# A Helical Minibinder for a Streptomyces Anti-Sigma Factor Antagonist

The target is an anti-sigma factor antagonist from Streptomyces: MDRGTVGSASRGRLHVEIRHHGASAVVTVSGELDHHTADLLRESLEGCVDDGYARLVVDCSPLEFMDSTGLNVLLGARLKAEAAGGGVHLAGMQPVVARVFEITGAEAVFTVHDSVDAALAG

The starting design is a minibinder of 64 residues: PRRLNMSREEALRFLEDFAEELERTIRDFEREYGPEVESGPAGRALSFSRRWLAETKALAAALQ

In silico complex, binder last:
């Protein structure tokens, strides 16, 4: 299990793309993550864990906006993945999303890597 | 439209909304796994989430 998209879906201005890499799922999140779109990402991440991919790498590099609901989706995924013996690793972050992490202290909650390759190695 | 900086009022609203949602997420997790999960990764995640909720509320209070 290596390259290529395993699944993709869109809701509003959010696009989610999933691929597998060994025991990890790499989930790429593009566009805007907010209360209108968050259920798509929540269901995608929970589905990965339910399918046995408890190590989630969430690629946030194309994520352009995130509100409080979006941040809560990432936490919920971390809780579920850790309960399954895995965890959530983030890759990339645009300045708007980084600001959200700063005001909430979320950078102490998540392991953020420079790239997907770095997250997969860690 | 998107902004790189948040006003004090926007930050306060974000923190209040996040705390409310975090309370719900913690309750859902407790319901599914029990509030007494003590060990292993799930126990650590729940403990950390409770600390984050308290910190989020403190940050919101500091901005008021």
């Amino acid at each position: 299990m290596d390259r290529g998209t395993v699944g993709s879906a869109s809701r509003g201005r959010l696009h989610v793309e999933i691929r597998h890499h060994g025991a990890s799922a790499v989930v790429t999140v593009s566009g805007e993550l907010d209360h209108h779109t968050a259920d798509l990402l929540r269901e995608s991440l929970e589905g990965c864990v339910d399918d046995g991919y408890a190590r989630l790498v969430v690629d946030c590099s194309p994520l352009e906006f995130m509100d409080s609901t979006g941040l809560n989706v990432l936490l919920g995924a971390r809780l579920k993945a850790e309960a399954a013996g895995g965890g959530v690793h983030l890759a990339g972050m645009q300045p708007v999303v980084a600001r959200v992490f700063e005001i909430t202290g979320a950078e102490a909650v998540f392991t953020v890597h420079d790239s997907v390759d770095a997250a997969l190695a860690g | 439209p998107r902004r790189l900086n948040m006003s004090r009022e926007e930050a306060l609203r974000f923190l209040e909304d996040f705390a409310e949602e975090l309370e719900r997420t913690i309750r859902d997790f407790e319901r599914e796994y029990g509030p007494e999960v003590e060990s292993g990764p799930a126990g650590r995640a729940l403990s950390f989430s409770r600390r984050w909720l308290a910190e989020t509320k403190a940050l919101a209070a500091a901005l008021q």

The site is a largely helical surface of the target. Its hydrophobic side chains include L71, L75, L79, V100, I103 and V109, while S68, T69 and N72 form a polar patch. All structures here are modelled, and each effect on binding is a computational judgment of the predicted interface, with no measurement behind it.

The binder meets this surface with two helices. Helix 1 presents F14, F18, L22 and F29, and hydrogen-bonds to the polar patch through E21 and T25. Helix 2 sets W52 among the target's hydrophobic residues, with A45 and F48 nearby. Each design below is made from, and compared with, the best one so far, called the working design.

## Design 1: R2->K

The mutation R2->K, in the binder's N-terminal loop, is predicted to be harmless but brings no gain. Neither side chain makes a lasting contact with the target in these models, and both are long and positively charged. The working design keeps R2.

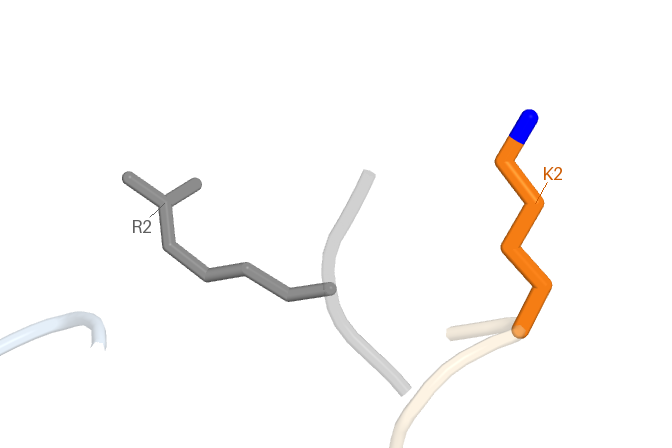
R2->K, with the old binder laid onto the new pose; close-ups show the old side chain in gray, the new one in orange and target residues in blue, though none is near enough to draw here. Dashes in these pictures mark polar contacts in a single prediction; the discussion ignores those that don't recur across predictions.

## Design 2: A45->I

On helix 2, A45->I is expected to reduce affinity. The alanine rests against target L79, whereas the isoleucine variant cannot be placed reliably on the target. A larger, β-branched side chain may crowd a spot where the helices approach closely, but there are no dependable contacts to confirm this. Alanine stays.

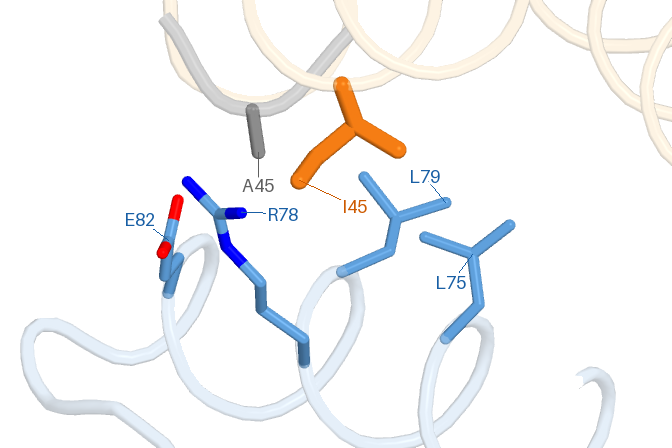
A45->I beside target L75, R78, L79 and E82.

## Design 3: L4->I, E21->N and F29->L

The design combining L4->I, E21->N and F29->L is predicted to bind more weakly. Beforehand, the binder's loop residue L4 touches target V96, E21 hydrogen-bonds to target S68 and T69, and F29 covers target L79 and A83. Afterward, the binding mode is too uncertain to describe.

Three separate parts of the interface change together, so the loss cannot be assigned to any one mutation. None is carried forward.

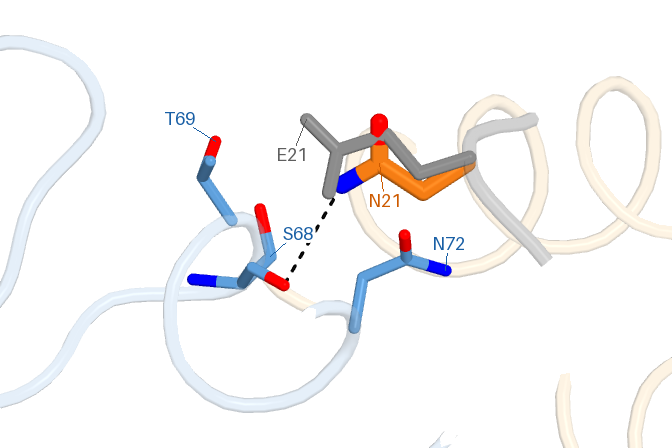
E21->N beside target S68, T69 and N72.

## Design 4: R3->Y

R3->Y is expected to enhance affinity greatly. Arginine at this loop position has no steady partner, but tyrosine lies against target F65 and V100. Elsewhere, binder A45 loses its contact with target L79.

An aromatic ring offers a broad, rigid face to nonpolar neighbors, and it probably turns a loose part of the loop into an anchor. This variant becomes the working design.

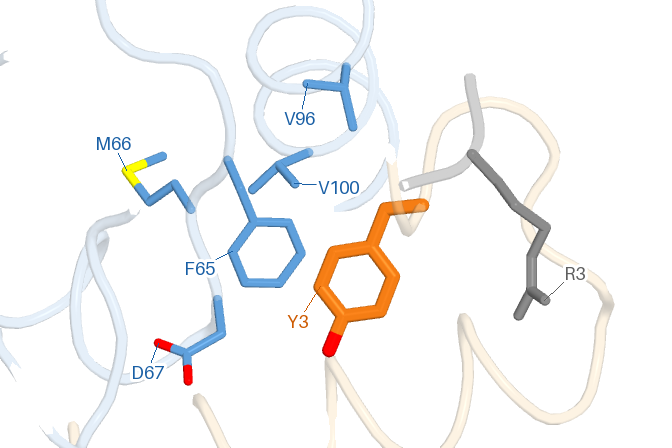
R3->Y near target F65, M66, D67, V96 and V100, with the old binder overlaid on the new pose.

## Design 5: L22->K

In helix 1, L22->K is computed to be strongly unfavorable. Lysine still touches target L75, as leucine does. Binder F18 gains a contact with target T104, but Y3 parts from target V100 and A45 from target E82.

The likely cost is a charge placed beside a hydrophobic surface. Lysine's methylene groups can pack, but its ammonium group gives up water reluctantly. The mutation is set aside.

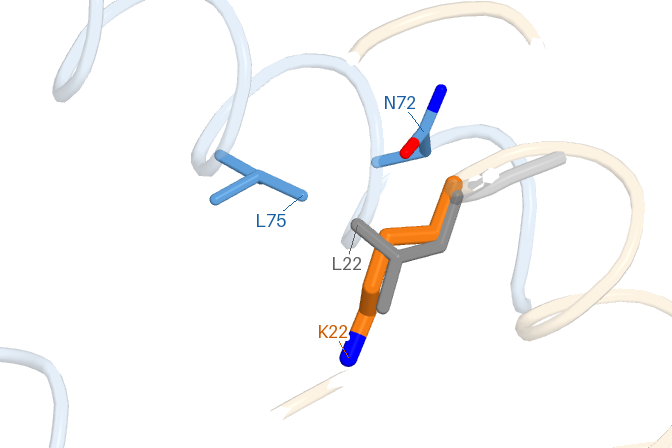
L22->K beside target N72 and L75.

## Design 6: D17->N, L22->Q and S49->V

With D17->N, L22->Q and S49->V together, the design is expected to be a stronger binder. On helix 1, position 17 only grazes target S68 before and after, and glutamine at 22 preserves the contact with target L75. On helix 2, S49 scarcely reaches target L75 and L79, whereas valine packs against both. Binder F18 gains target S68 and L59 gains target T104, while Y3 loses target V100.

Valine plausibly suits the two leucines better than a small hydroxyl does, and neutral glutamine may be easier to accommodate than lysine. The comparison isolates neither effect. All three mutations enter the working design.

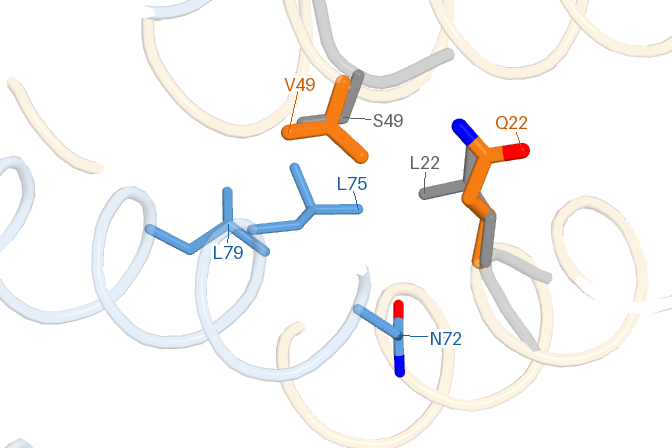
S49->V and L22->Q around target N72, L75 and L79.

## Design 7: N17->D

The reversion N17->D is predicted to be helpful. Either residue merely brushes target S68, so local contacts do not explain the gain, although binder Y3 recovers its contact with target V100.

The working design takes D17 back. The benefit in Design 6 therefore appears to come from L22->Q, S49->V or their combination.

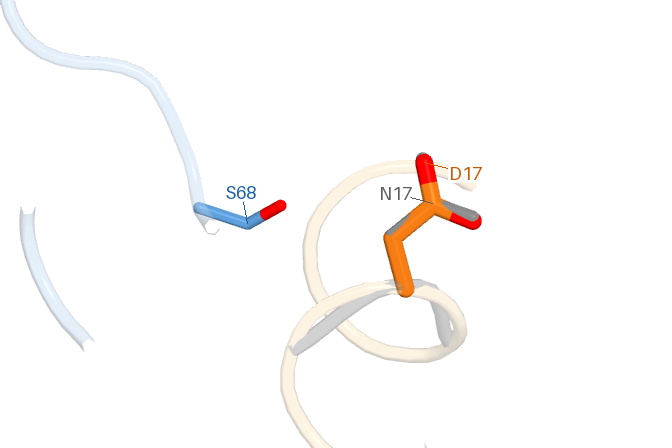
N17->D next to target S68.

## Design 8: F18->L

A binder carrying F18->L is predicted to bind far more weakly. Phenylalanine in helix 1 lies against target L71 and N72. Leucine keeps L71 but trades N72 for target S68 and T104. Binder F14 also loses target I103, while E21 gains a backbone hydrogen bond to target N72.

Since leucine still finds partners, the loss probably reflects shape: the flat ring may fill this space in a way that a smaller, branched group cannot. F18 is retained.

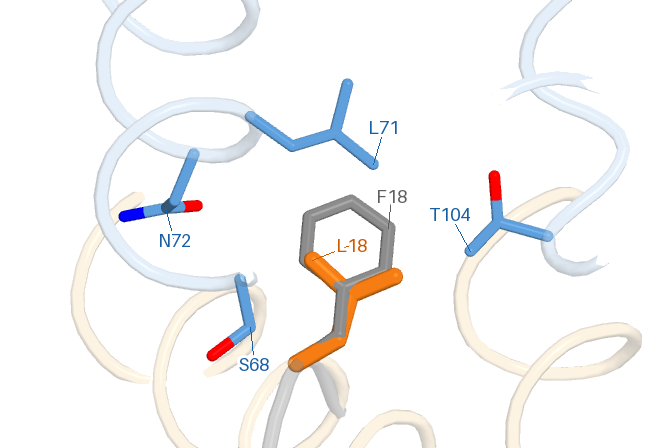
F18->L among target S68, L71, N72 and T104.

## Design 9: F29->I

Farther along helix 1, F29->I is expected to reduce affinity sharply. The phenylalanine spans target L79 and A83, but isoleucine holds no consistent contact. Binder F14 and F48 pick up contacts with target leucines, yet Q22 loses target L75, and E21 loses its hydrogen bonds to target S68 and the T69 backbone.

The ring's reach seems to help seat the whole helix. That would also fit Design 3, where leucine occupies this position alongside other mutations. The working design keeps F29.

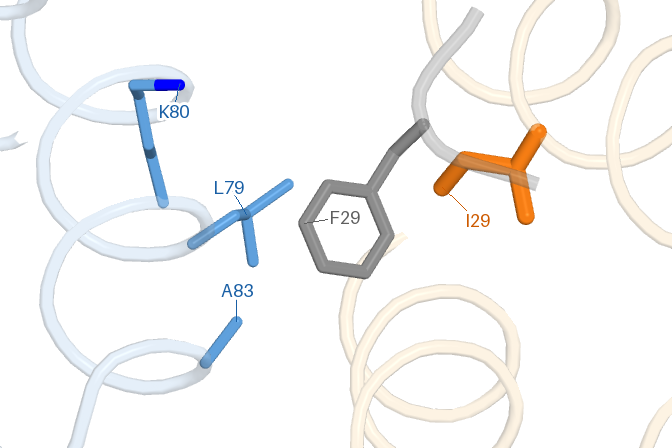
F29->I near target L79, K80 and A83.

## Design 10: E21->D

E21->D is computed to be unfavorable. Glutamate extends from helix 1 across target S68, T69 and N72, hydrogen-bonding to the first two and to the backbone of T69. Aspartate retains only the packing against N72.

The charge is unchanged, so the missing methylene is the likely cause, leaving the side chain too short to cover the patch. E21 remains.

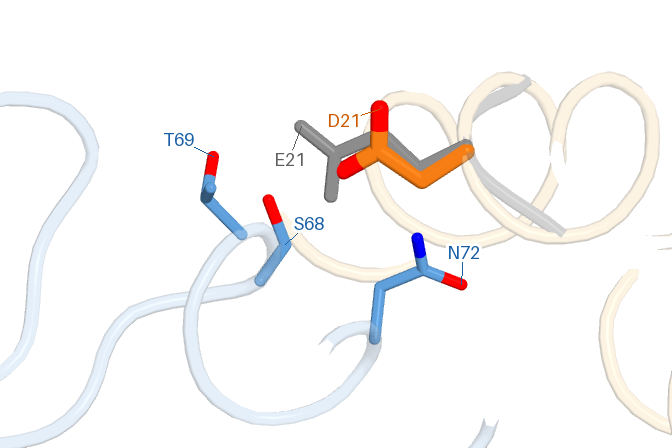
E21->D facing target S68, T69 and N72.

## Design 11: F14->M

The F14->M variant is expected to be a much weaker binder. From helix 1, F14 bridges two stretches of the target, with D67 and S68 on one side and V100, I103 and T104 on the other. Methionine keeps only S68 and V100. Binder L15 and F18 gain contacts with target I103 and T104, respectively, but E21 loses its bond to target S68 and L59 leaves target T104.

A slender, flexible chain apparently cannot replace the ring's breadth, even though both are hydrophobic. Phenylalanine stays.

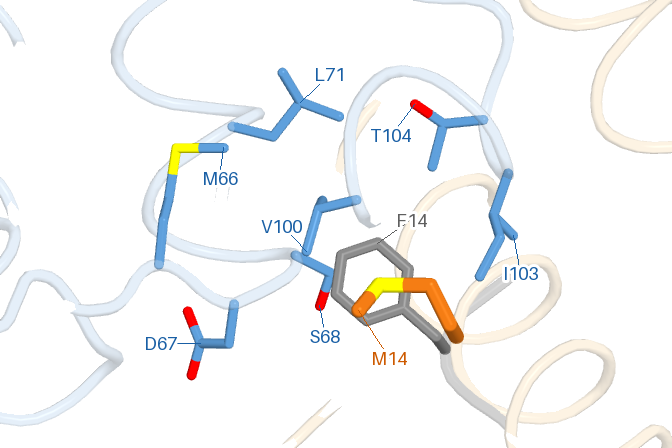
F14->M among target M66, D67, S68, L71, V100, I103 and T104.

## Design 12: A11->L

Early in helix 1, A11->L is predicted to be very harmful. Alanine hardly reaches target I103, and leucine packs against it. However, binder F14 loses that same residue, L15 loses target T104, and A45 loses target L79.

The added bulk may wedge the helix away from the surface, gaining a contact at its neighbors' expense. The working design keeps A11.

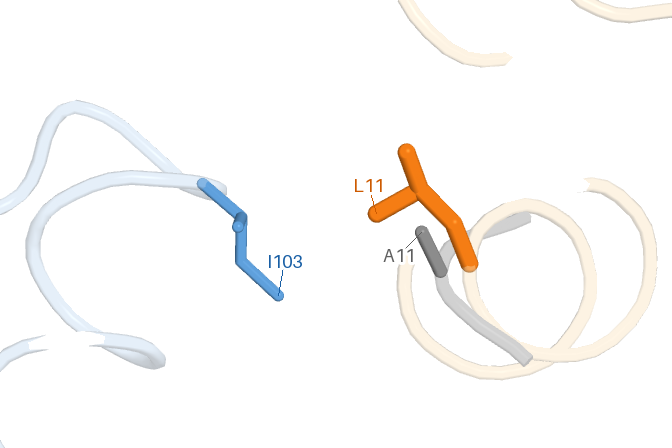
A11->L beside target I103.

## Design 13: L59->R

With L59->R, near the end of helix 2, the design is predicted to bind more tightly. Arginine preserves leucine's packing against target T104 and adds hydrogen bonds to the backbone of target E102 and I103.

These residues lie at the end of a target helix, where carbonyl groups typically lack helical partners. A guanidinium group is well suited to cap them, which may explain the gain. R59 joins the working design.

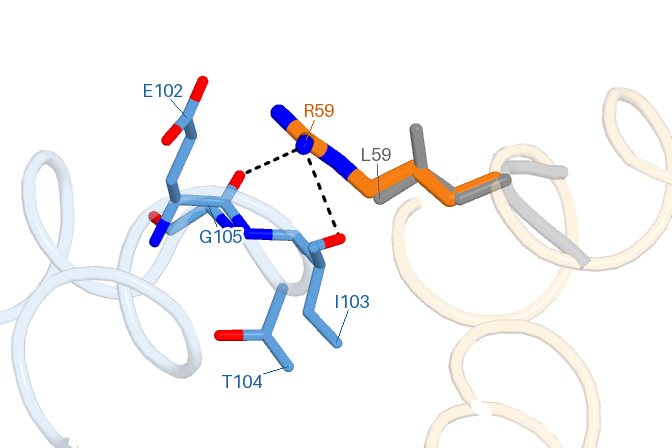
L59->R beside target E102, I103, T104 and G105.

## Design 14: F48->E

F48->E, on helix 2, is computed to be neutral. Phenylalanine leans on target R78 and V109, while glutamate forms a salt bridge with R78. Packing shifts elsewhere too: binder L46 replaces A45 against target L79, L15 replaces F14 against target I103, and A42 reaches target E82.

The ion pair may roughly repay the lost packing, as can happen at a partly exposed position. With no gain predicted, F48 stays.

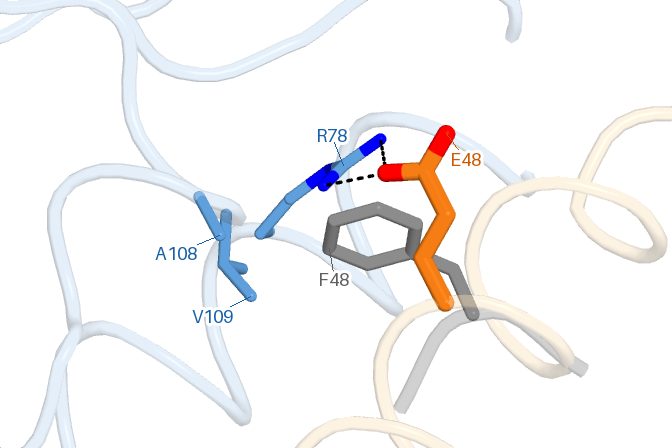
F48->E near target R78, A108 and V109.

## Design 15: V49->Y

V49->Y is expected to reduce affinity substantially. Valine fits against target L75 and L79. Tyrosine keeps L79 and hydrogen-bonds to the backbone of target G76, but gives up L75. Although binder F18 and F48 now touch target L75, Q22 loses it, Y3 loses target F65, and E21 loses its bond to the target's T69 backbone.

Such widespread changes suggest that the ring is too large and shifts the binder. The working design retains V49.

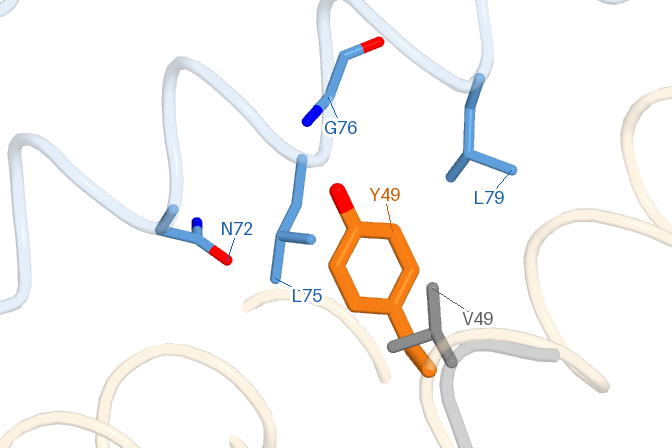
V49->Y near target N72, L75, G76 and L79, with the old binder overlaid on the new pose.

## Design 16: F48->L

F48->L is predicted to leave binding about the same. Leucine keeps the contact with target V109 and drops R78, and binder L46 again takes over from A45 at target L79. Aromatic, aliphatic and acidic residues all fare similarly at position 48, which suggests a permissive site. The mutation is not adopted.

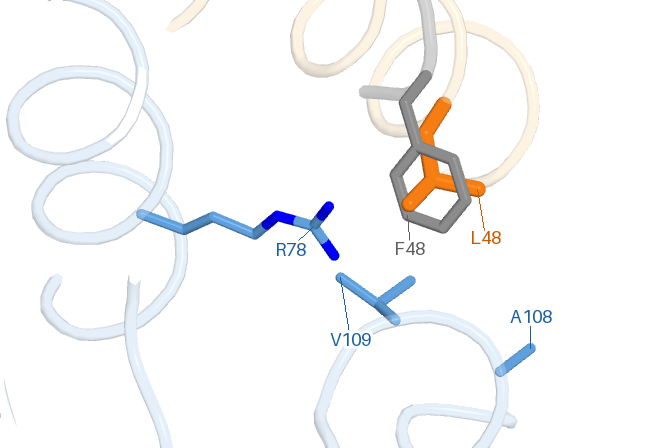
F48->L near target R78, A108 and V109.

## Design 17: E21->L

E21->L is expected to have little effect on affinity. Leucine cannot form glutamate's side-chain hydrogen bonds, yet it covers the same target residues, S68, T69 and N72.

Aspartate loses both the bonds and much of that packing, and it is predicted to be harmful. Covering the patch may therefore matter more than bonding to it, or leucine's nonpolar burial may offset the lost bonds. The working design keeps E21.

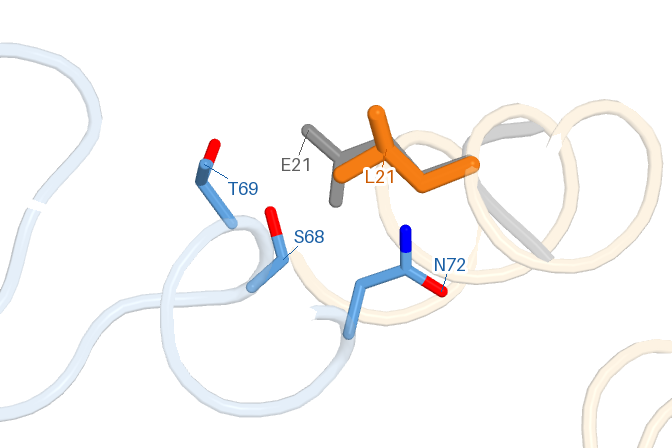
E21->L facing target S68, T69 and N72.

## The final design

Design 13 is the best overall, and its sequence is: PRYLNMSREEALRFLEDFAEEQERTIRDFEREYGPEVESGPAGRALSFVRRWLAETKARAAALQ

It differs from the start by R3->Y, L22->Q, S49->V and L59->R, and it is predicted to bind far more tightly, with a confidently modelled interface.

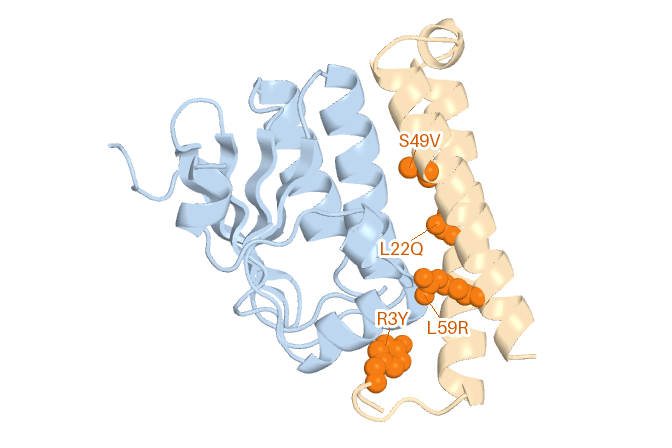
The final complex, with the target in pale blue, the binder in pale orange and the side chains that differ from the start as orange spheres.

## What this target wants from a binder

The predictions favor aromatic anchors on the binder: F14, F18 and F29 along helix 1, and Y3 in the loop against target F65 and V100. Binder W52 also sits among target L71, L75, A106, V109 and F110, although no mutation tests its contribution.

Where the surfaces approach closely, the models prefer compact side chains, namely alanine at binder positions 11 and 45 and valine at 49. They also favor arginine at 59 to meet the target's backbone, and aspartate over asparagine at 17. Position 21 appears to need a side chain that covers the polar patch, such as glutamate or leucine, while position 48 accepts varied chemistry.

The changes predicted to weaken binding, and so best avoided, are replacing the helix 1 rings with smaller hydrophobic groups, shortening position 21 to aspartate, placing lysine at 22 beside target L75, and adding bulk to A11, A45 or V49.